User: This site on FlgN from Opitutae mixes exposed leucines with acidic and basic side chains, so a binder must cover nonpolar surface while satisfying nearby charges. How can an antibody Fv do both?

Target: METPVQTAQRLLTALEELVGQETLLVRTMDFVEAVAVRERAAPLVEKLCALAAVPAVASLRPRVDLLLERSGQNHHFLDAQLARLQGELARVNEARGRLRRVAPAYGQPAPVTQSRLNTAA

Starting Fv: VH: QVQLQESGPGLVKPSETLSLTCSISGVSLSNRRLSWIRQSPGKGLEWIGYISYLGNTKYNPSLKSRLTISVDTSKNQFSLKITSVTAADTAVYYCASSDYRLGGALDYWGQGTPVTVSS VL: EIVLTQSPATLSVSPGGRASLSCRASQSIGNILSWYQQKPGQAPRLVIYGASKLATDISPRFSGSRSGTDFNLTISRMQSGDFAVYFCQQLNQLPFTFGQGTKLEIK

Modelled complex:
Amino acid sequence: METPVQTAQRLLTALEELVGQETLLVRTMDFVEAVAVRERAAPLVEKLCALAAVPAVASLRPRVDLLLERSGQNHHFLDAQLARLQGELARVNEARGRLRRVAPAYGQPAPVTQSRLNTAA
Amino acid sequence: QVQLQESGPGLVKPSETLSLTCSISGVSLSNRRLSWIRQSPGKGLEWIGYISYLGNTKYNPSLKSRLTISVDTSKNQFSLKITSVTAADTAVYYCASSDYRLGGALDYWGQGTPVTVSS
Amino acid sequence: EIVLTQSPATLSVSPGGRASLSCRASQSIGNILSWYQQKPGQAPRLVIYGASKLATDISPRFSGSRSGTDFNLTISRMQSGDFAVYFCQQLNQLPFTFGQGTKLEIK
């Protein structure tokens, strides 16, 4: 059986690789793939955190701190890209809203669903 | 032993569609990108685009309006289509593969297939 | 897009000698650069990834380094199989781009 230090070292190595993969994917805006990598990392993070209370694991603290910093940078970059995309979408929706307001439209909710097609005349 | 092999017509007429297929064996597609690269004397090596193992595509903006890259996981094949070709699309076309653990570097390449665009 | 400028265009080295090839990026790309070797009539072959990491089955006579946006590939004790064209590629941002190549030839 591995010692707690050996287990923490193995987990940390695997996590460093996964965060590196996440960095690649976030940078190229492959967000679905990045989430998949994040999900693979989550149980390893939990196990590493459980080992962090063991005094013998303290020597790994500098690597853990660097890993967390890099992971945080990935999250920050992702959040910035998502905010930018959400802002682009909001501007498009605003423009569509303005176009609808200039068309003569007088009362009436249409009860039909979005899937209704215009009939050809 | 990983093998990638391009196939498709070597001669395509201007304004038509270039269509190539890459067959892959000996490697798991998990955590890989499947890429198309071309090489010509005038432009050297040019990245065309990739498809991820989850089906997400990225294209070179210079070609994007004319490109389709797709994958058929049941056949371990991925394909390239470039519409409305011109003489500028004459090149040797490579399929290649990269692993996320290598930072996206292309560790496996096909042998390349020459494609000429000519009347 | 990021431009990679390789120098020199051609480098002549005697067998047993040492080659140093340069690749300069037009903006920061961190360590996200790879080097490929291409012999006539063959596909490129990965030599270095991550600026300095040796690819599988590549001789440790090959090494890579980075200083800022300047990257170098060094080949020690040149052998006949090392004379080829070498390309760098950045993988930091889309579109991925290649340098124009350095031809390494027998002096």

Expert: All structures and outcomes here are computed, not measured in experiments. HC and LC mark the antibody's heavy and light chains, each numbered sequentially; unprefixed residues are the target's. Each mutant is compared with its parent, the best design so far.

User: What does HC N31→T + LC I32→P do?

Expert: HC N31 hydrogen-bonds to R40, and LC I32 grazes R27. Predicted affinity decreases sharply, leaving no reliable model of the complex. Threonine may miss R40, or proline may distort its loop.

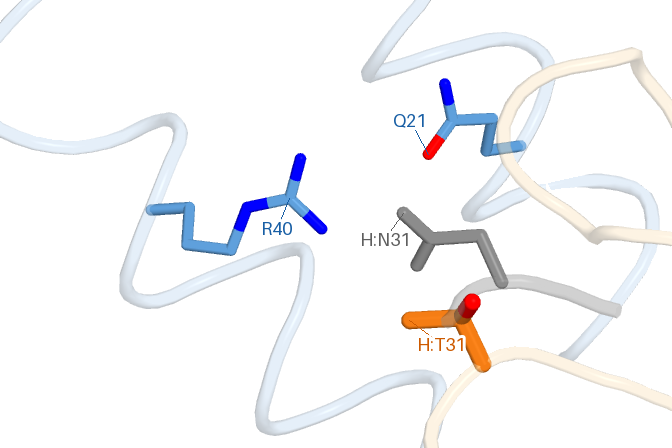
HC N31→T near Q21 and R40, with the old side chain gray, the new one orange and target residues blue. Throughout, dashed lines are the polar contacts of just the one model drawn; a bond that most other predictions lack is treated as absent in the text.

User: And HC N56→Y + LC N92→E?

Expert: These asparagines hydrogen-bond to D30 and R27, respectively. Computed binding goes far down. The new contacts are uncertain, but tyrosine may be too bulky beside D30.

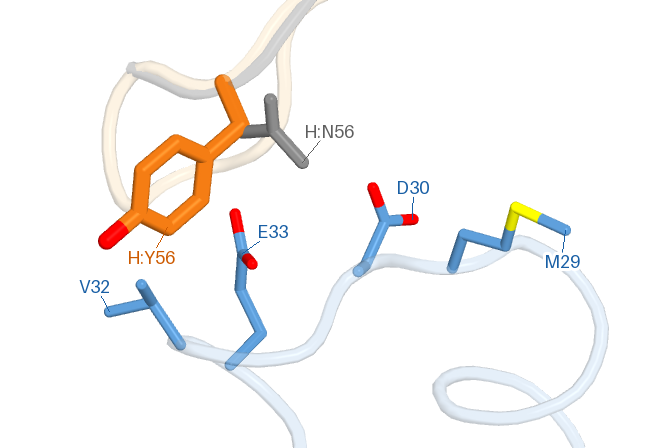
HC N56→Y beside D30 and E33.

User: What about HC N56→F + HC K58→R + HC G104→D + LC N92→F?

Expert: Besides those asparagine bonds, HC K58 forms a salt bridge with D30 and contacts M29, while HC G104 brushes L24. This is expected to reduce affinity greatly. No trustworthy structure emerges, though losing both asparagines' hydrogen bonds could contribute.

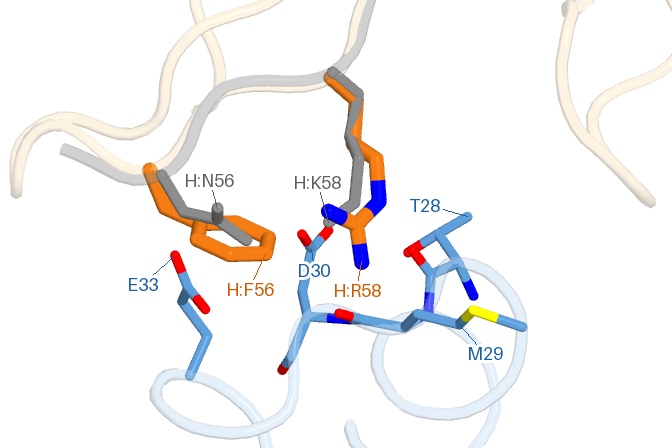
HC K58→R + HC N56→F with M29, D30 and E33.

User: How does HC G103→I + LC N92→A fare?

Expert: HC G103 skims L24, and LC N92 bonds to R27. Predicted affinity decreases steeply, with no dependable binding geometry. The HC loop may need glycine's smallness or flexibility, but this mutant cannot separate the edits.

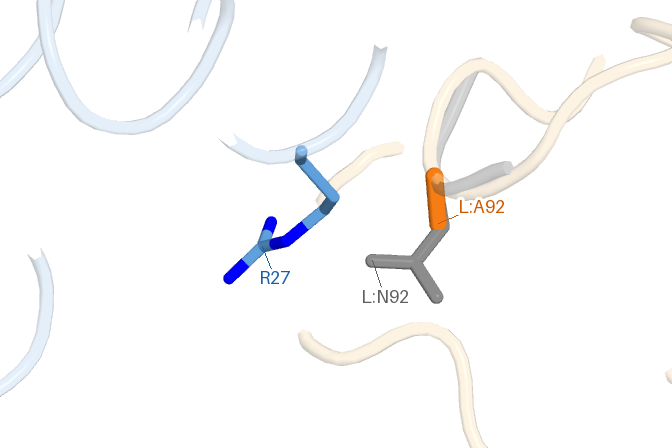
LC N92→A beside R27.

User: Consider HC Y50→R + HC S52→D + HC Y100→R + LC L94→N.

Expert: HC Y50 hydrogen-bonds to T28 and D30, and HC S52 to E33. HC Y100 covers Q21, L24 and L25; LC L94 meets T28. The set is predicted to diminish binding severely, and the antibody's placement is unresolved. Lost nonpolar packing and repulsion from E33 are plausible causes.

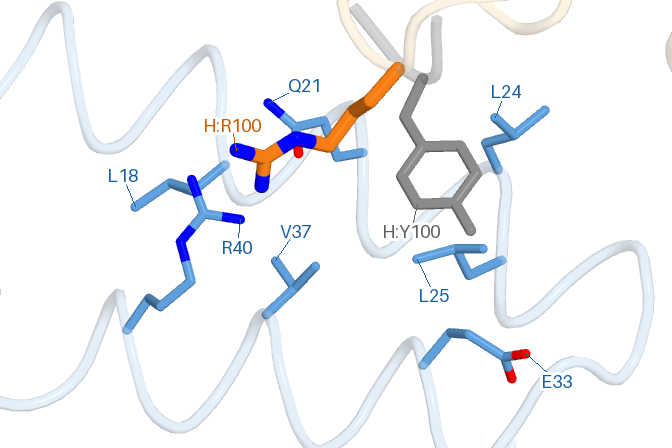
HC Y100→R among Q21, L24 and L25.

User: What happens with HC Y100→L + LC I32→V?

Expert: The tyrosine lies against Q21, L24 and L25, and the isoleucine grazes R27. Predicted affinity increases, making this the parent. HC L100 retains Q21 and L25, while LC V32 brushes L24. HC N56 gains packing against E33, and HC R33 loses it against L24. Smaller nonpolar side chains may seat the antibody better, though neither edit earns credit alone.

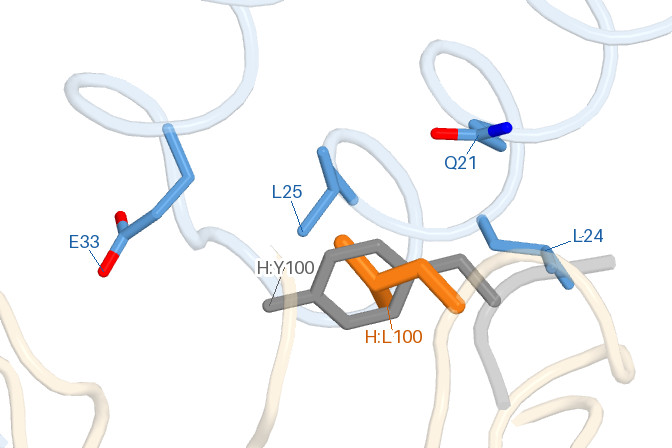
HC Y100→L with Q21, L24 and L25.

User: And HC R101→K + LC N92→A?

Expert: In this parent, HC R101 only skims E17 and Q21, while LC N92 bonds to R27. Computed binding is essentially unchanged, so the parent stays. Lysine grazes Q21 and alanine grazes R27. New hydrogen bonds, from HC N31 to Q21 and HC K58 to the T28 backbone, may compensate. This suggests HC G103→I is the costlier edit in the earlier pair, although the parents differ.

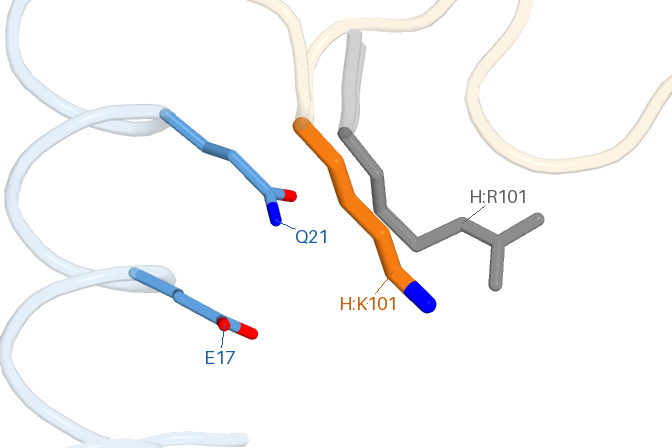
HC R101→K near E17 and Q21.

User: What about HC L100→W + LC V32→I?

Expert: The leucine rests on Q21 and L25, and the valine just reaches L24. Computed binding goes down. Tryptophan covers E17, G20, Q21 and L24, and isoleucine meets R27, but HC K58 loses its D30 salt bridge and LC N92 its R27 bond. Added bulk may pull these polar pairs apart.

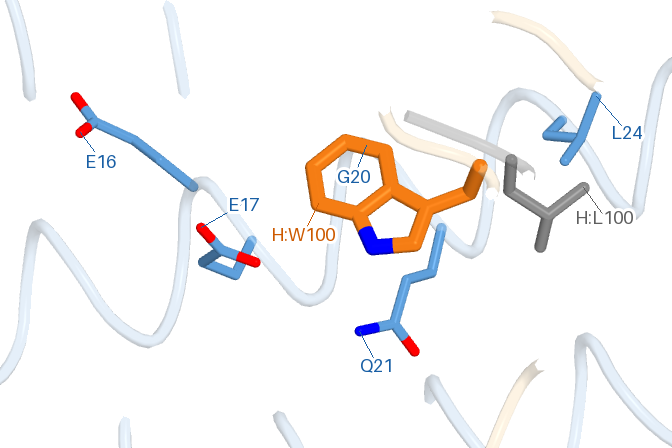
HC L100→W with E17, G20, Q21 and L24.

User: Take HC R33→W + HC L54→F + HC Y59→M + LC F96→Y.

Expert: HC R33 hydrogen-bonds to T28 and pairs with D30. HC L54 touches E33, LC F96 touches T28, and HC Y59 has no lasting contact. A large decrease in affinity is predicted, without a credible structure. Removing the positive charge beside D30 may contribute.

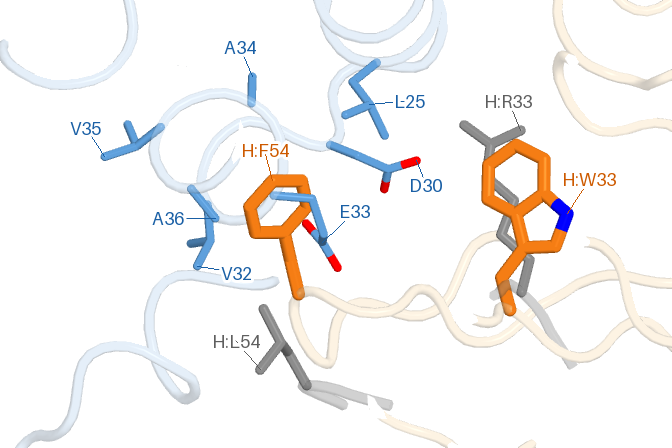
HC L54→F + HC R33→W near D30, V32 and E33.

User: What does HC N56→E + LC N92→K do?

Expert: HC N56 now hydrogen-bonds to E33, and LC N92 to R27. The pair is expected to reduce affinity drastically. Its contacts cannot be assigned, but each edit probably brings like charges together.

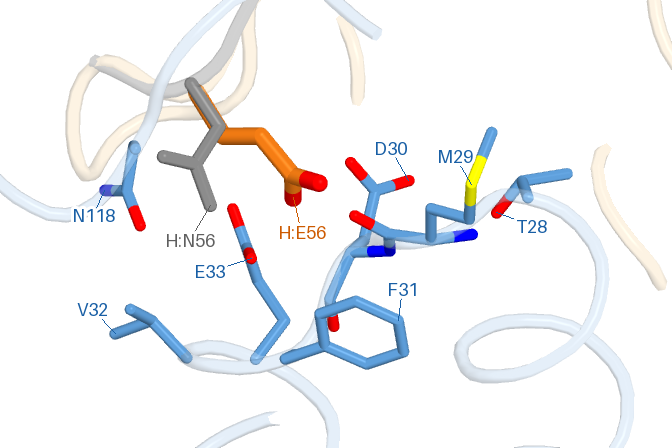
HC N56→E beside D30 and E33.

User: And HC R33→S + HC R101→K + LC L94→H + LC F96→K?

Expert: HC R33 holds T28 and D30, HC R101 skims E17 and Q21, and both LC residues press against T28. Computed binding goes down heavily, with no settled arrangement. Dismantling the surroundings of T28 is a likely cause.

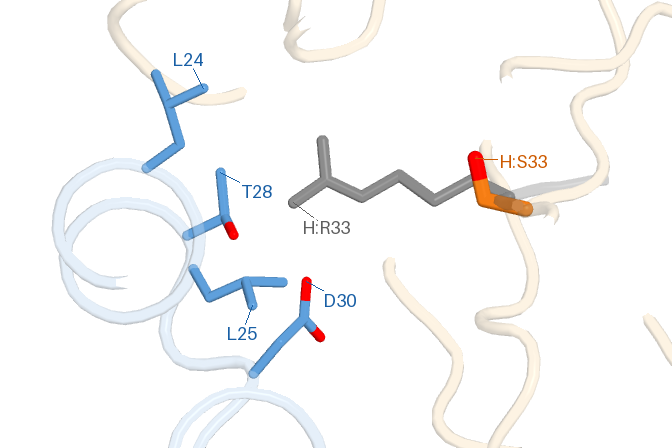
HC R33→S near T28 and D30.

User: How about HC R33→Y + HC L54→R?

Expert: HC R33 engages T28 and D30, while HC L54 leans on E33. Predicted affinity decreases greatly, and the modelled complex is unreliable. Every replacement of HC R33 accompanies a large loss, suggesting its salt bridge matters, though none is tested alone.

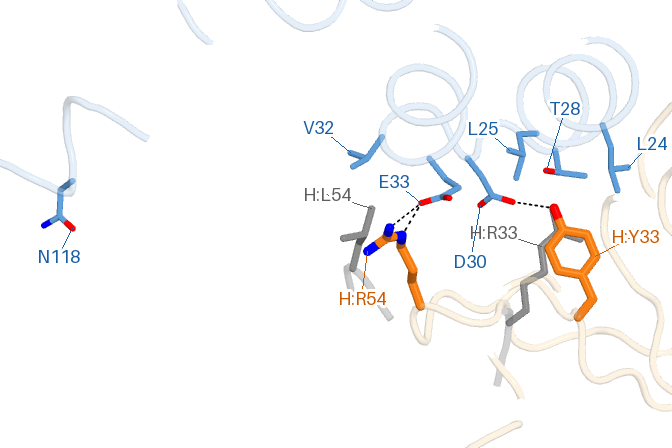
HC R33→Y + HC L54→R with T28, D30 and E33.

User: What happens with HC N56→S + LC G30→D?

Expert: HC N56 bonds to and rests against E33; LC G30 has no consistent partner. The pair is predicted to boost binding and joins the parent. LC D30 forms a salt bridge with R27. HC S56 touches the target's D30 and bonds to E33 through side chain and backbone. E33 also gains backbone bonds from HC L54 and HC G55, and packing from HC Y53. Serine may let the loop close around that carboxylate, but the new charge pair could matter as much.

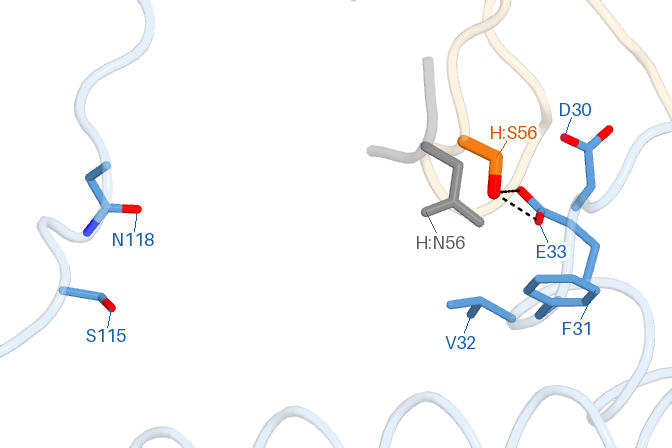
HC N56→S with D30, V32 and E33.

User: Consider HC Y53→F + HC S98→G + LC K53→N + LC Q93→S.

Expert: Only HC Y53 has a steady contact, with E33. Computed binding goes up, and all four edits carry forward. HC F53 reaches L25 as well as E33, and LC V32 settles against L24. Dropping the hydroxyl may suit the nonpolar L25, though the other edits, still without steady contacts, could act indirectly.

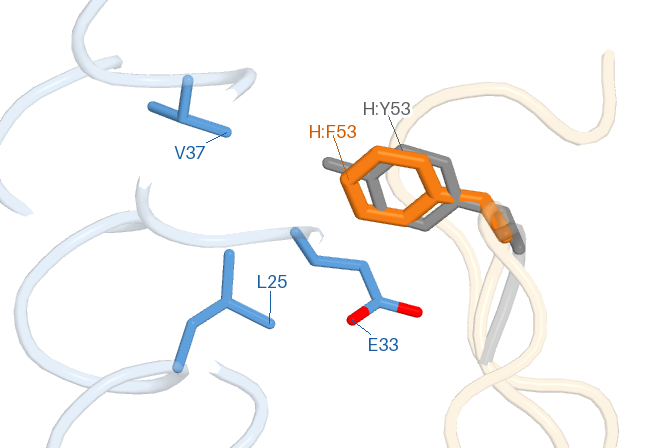
HC Y53→F among L25, E33 and V37.

User: And HC S52→H + HC K58→H?

Expert: HC S52 touches E33. HC K58 pairs with D30, lies along M29 and bonds to the T28 and M29 backbones. This is expected to reduce affinity. Both histidines hydrogen-bond to D30, but the salt bridge and M29 contacts disappear, as do HC F53's packing and HC L54's bond to E33. Shorter, mostly neutral histidine probably replaces lysine poorly, and may crowd the loop where it replaces serine.

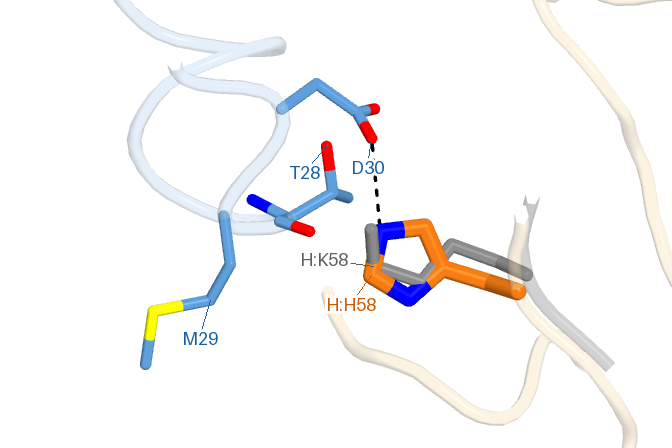
HC K58→H beside T28, M29 and D30.

User: What about HC S52→K + HC S56→E + HC K58→E + LC V32→D?

Expert: Both serines contact E33, HC S56 and HC K58 engage D30, and LC V32 covers L24. Predicted affinity decreases sharply, with no convincing geometry. The glutamates probably repel D30 and E33, and aspartate may suit L24 poorly.

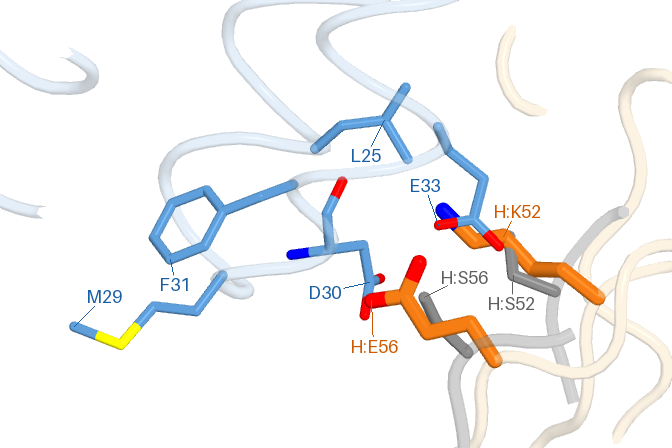
HC S56→E + HC S52→K near D30 and E33.

User: Which design is best overall, and what does this target want?

Expert: The best carries HC Y53→F + HC N56→S + HC S98→G + HC Y100→L + LC G30→D + LC I32→V + LC K53→N + LC Q93→S. Its predicted affinity is far above the starting design's, with moderate confidence in the modelled interface.

Sequence: VH: QVQLQESGPGLVKPSETLSLTCSISGVSLSNRRLSWIRQSPGKGLEWIGYISFLGSTKYNPSLKSRLTISVDTSKNQFSLKITSVTAADTAVYYCASGDLRLGGALDYWGQGTPVTVSS VL: EIVLTQSPATLSVSPGGRASLSCRASQSIDNVLSWYQQKPGQAPRLVIYGASNLATDISPRFSGSRSGTDFNLTISRMQSGDFAVYFCQQLNSLPFTFGQGTKLEIK

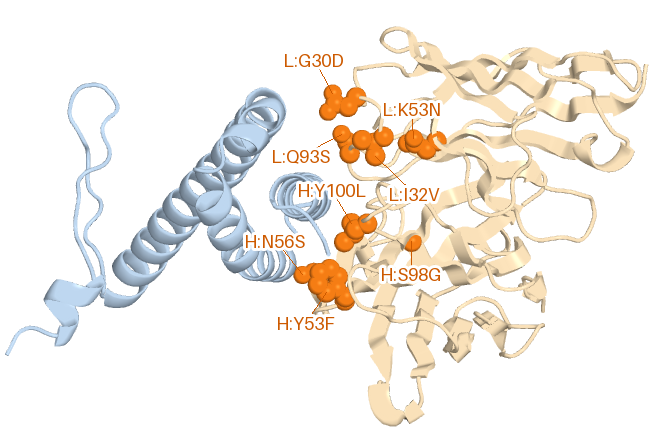
The whole final complex, with the target pale blue, the binder pale orange and changed side chains as orange spheres.

The predictions favor positive HC R33 and HC K58, plus the HC Y50 hydroxyl, around the target's D30. At E33 they favor small HC S52 and HC S56 in a loop offering backbone hydrogen bonds. Nonpolar HC F53, HC L100 and LC V32 cover the L24 and L25 patch, while LC L94 and LC F96 meet T28. Acidic LC D30 complements R27, and polar HC N31 bonds to R40.

Since the edits come in groups, these preferences are inferences. The predictions argue against acidic or aromatic residues at HC 56, losing the positive charges facing D30, and oversized or charged side chains against the leucine patch.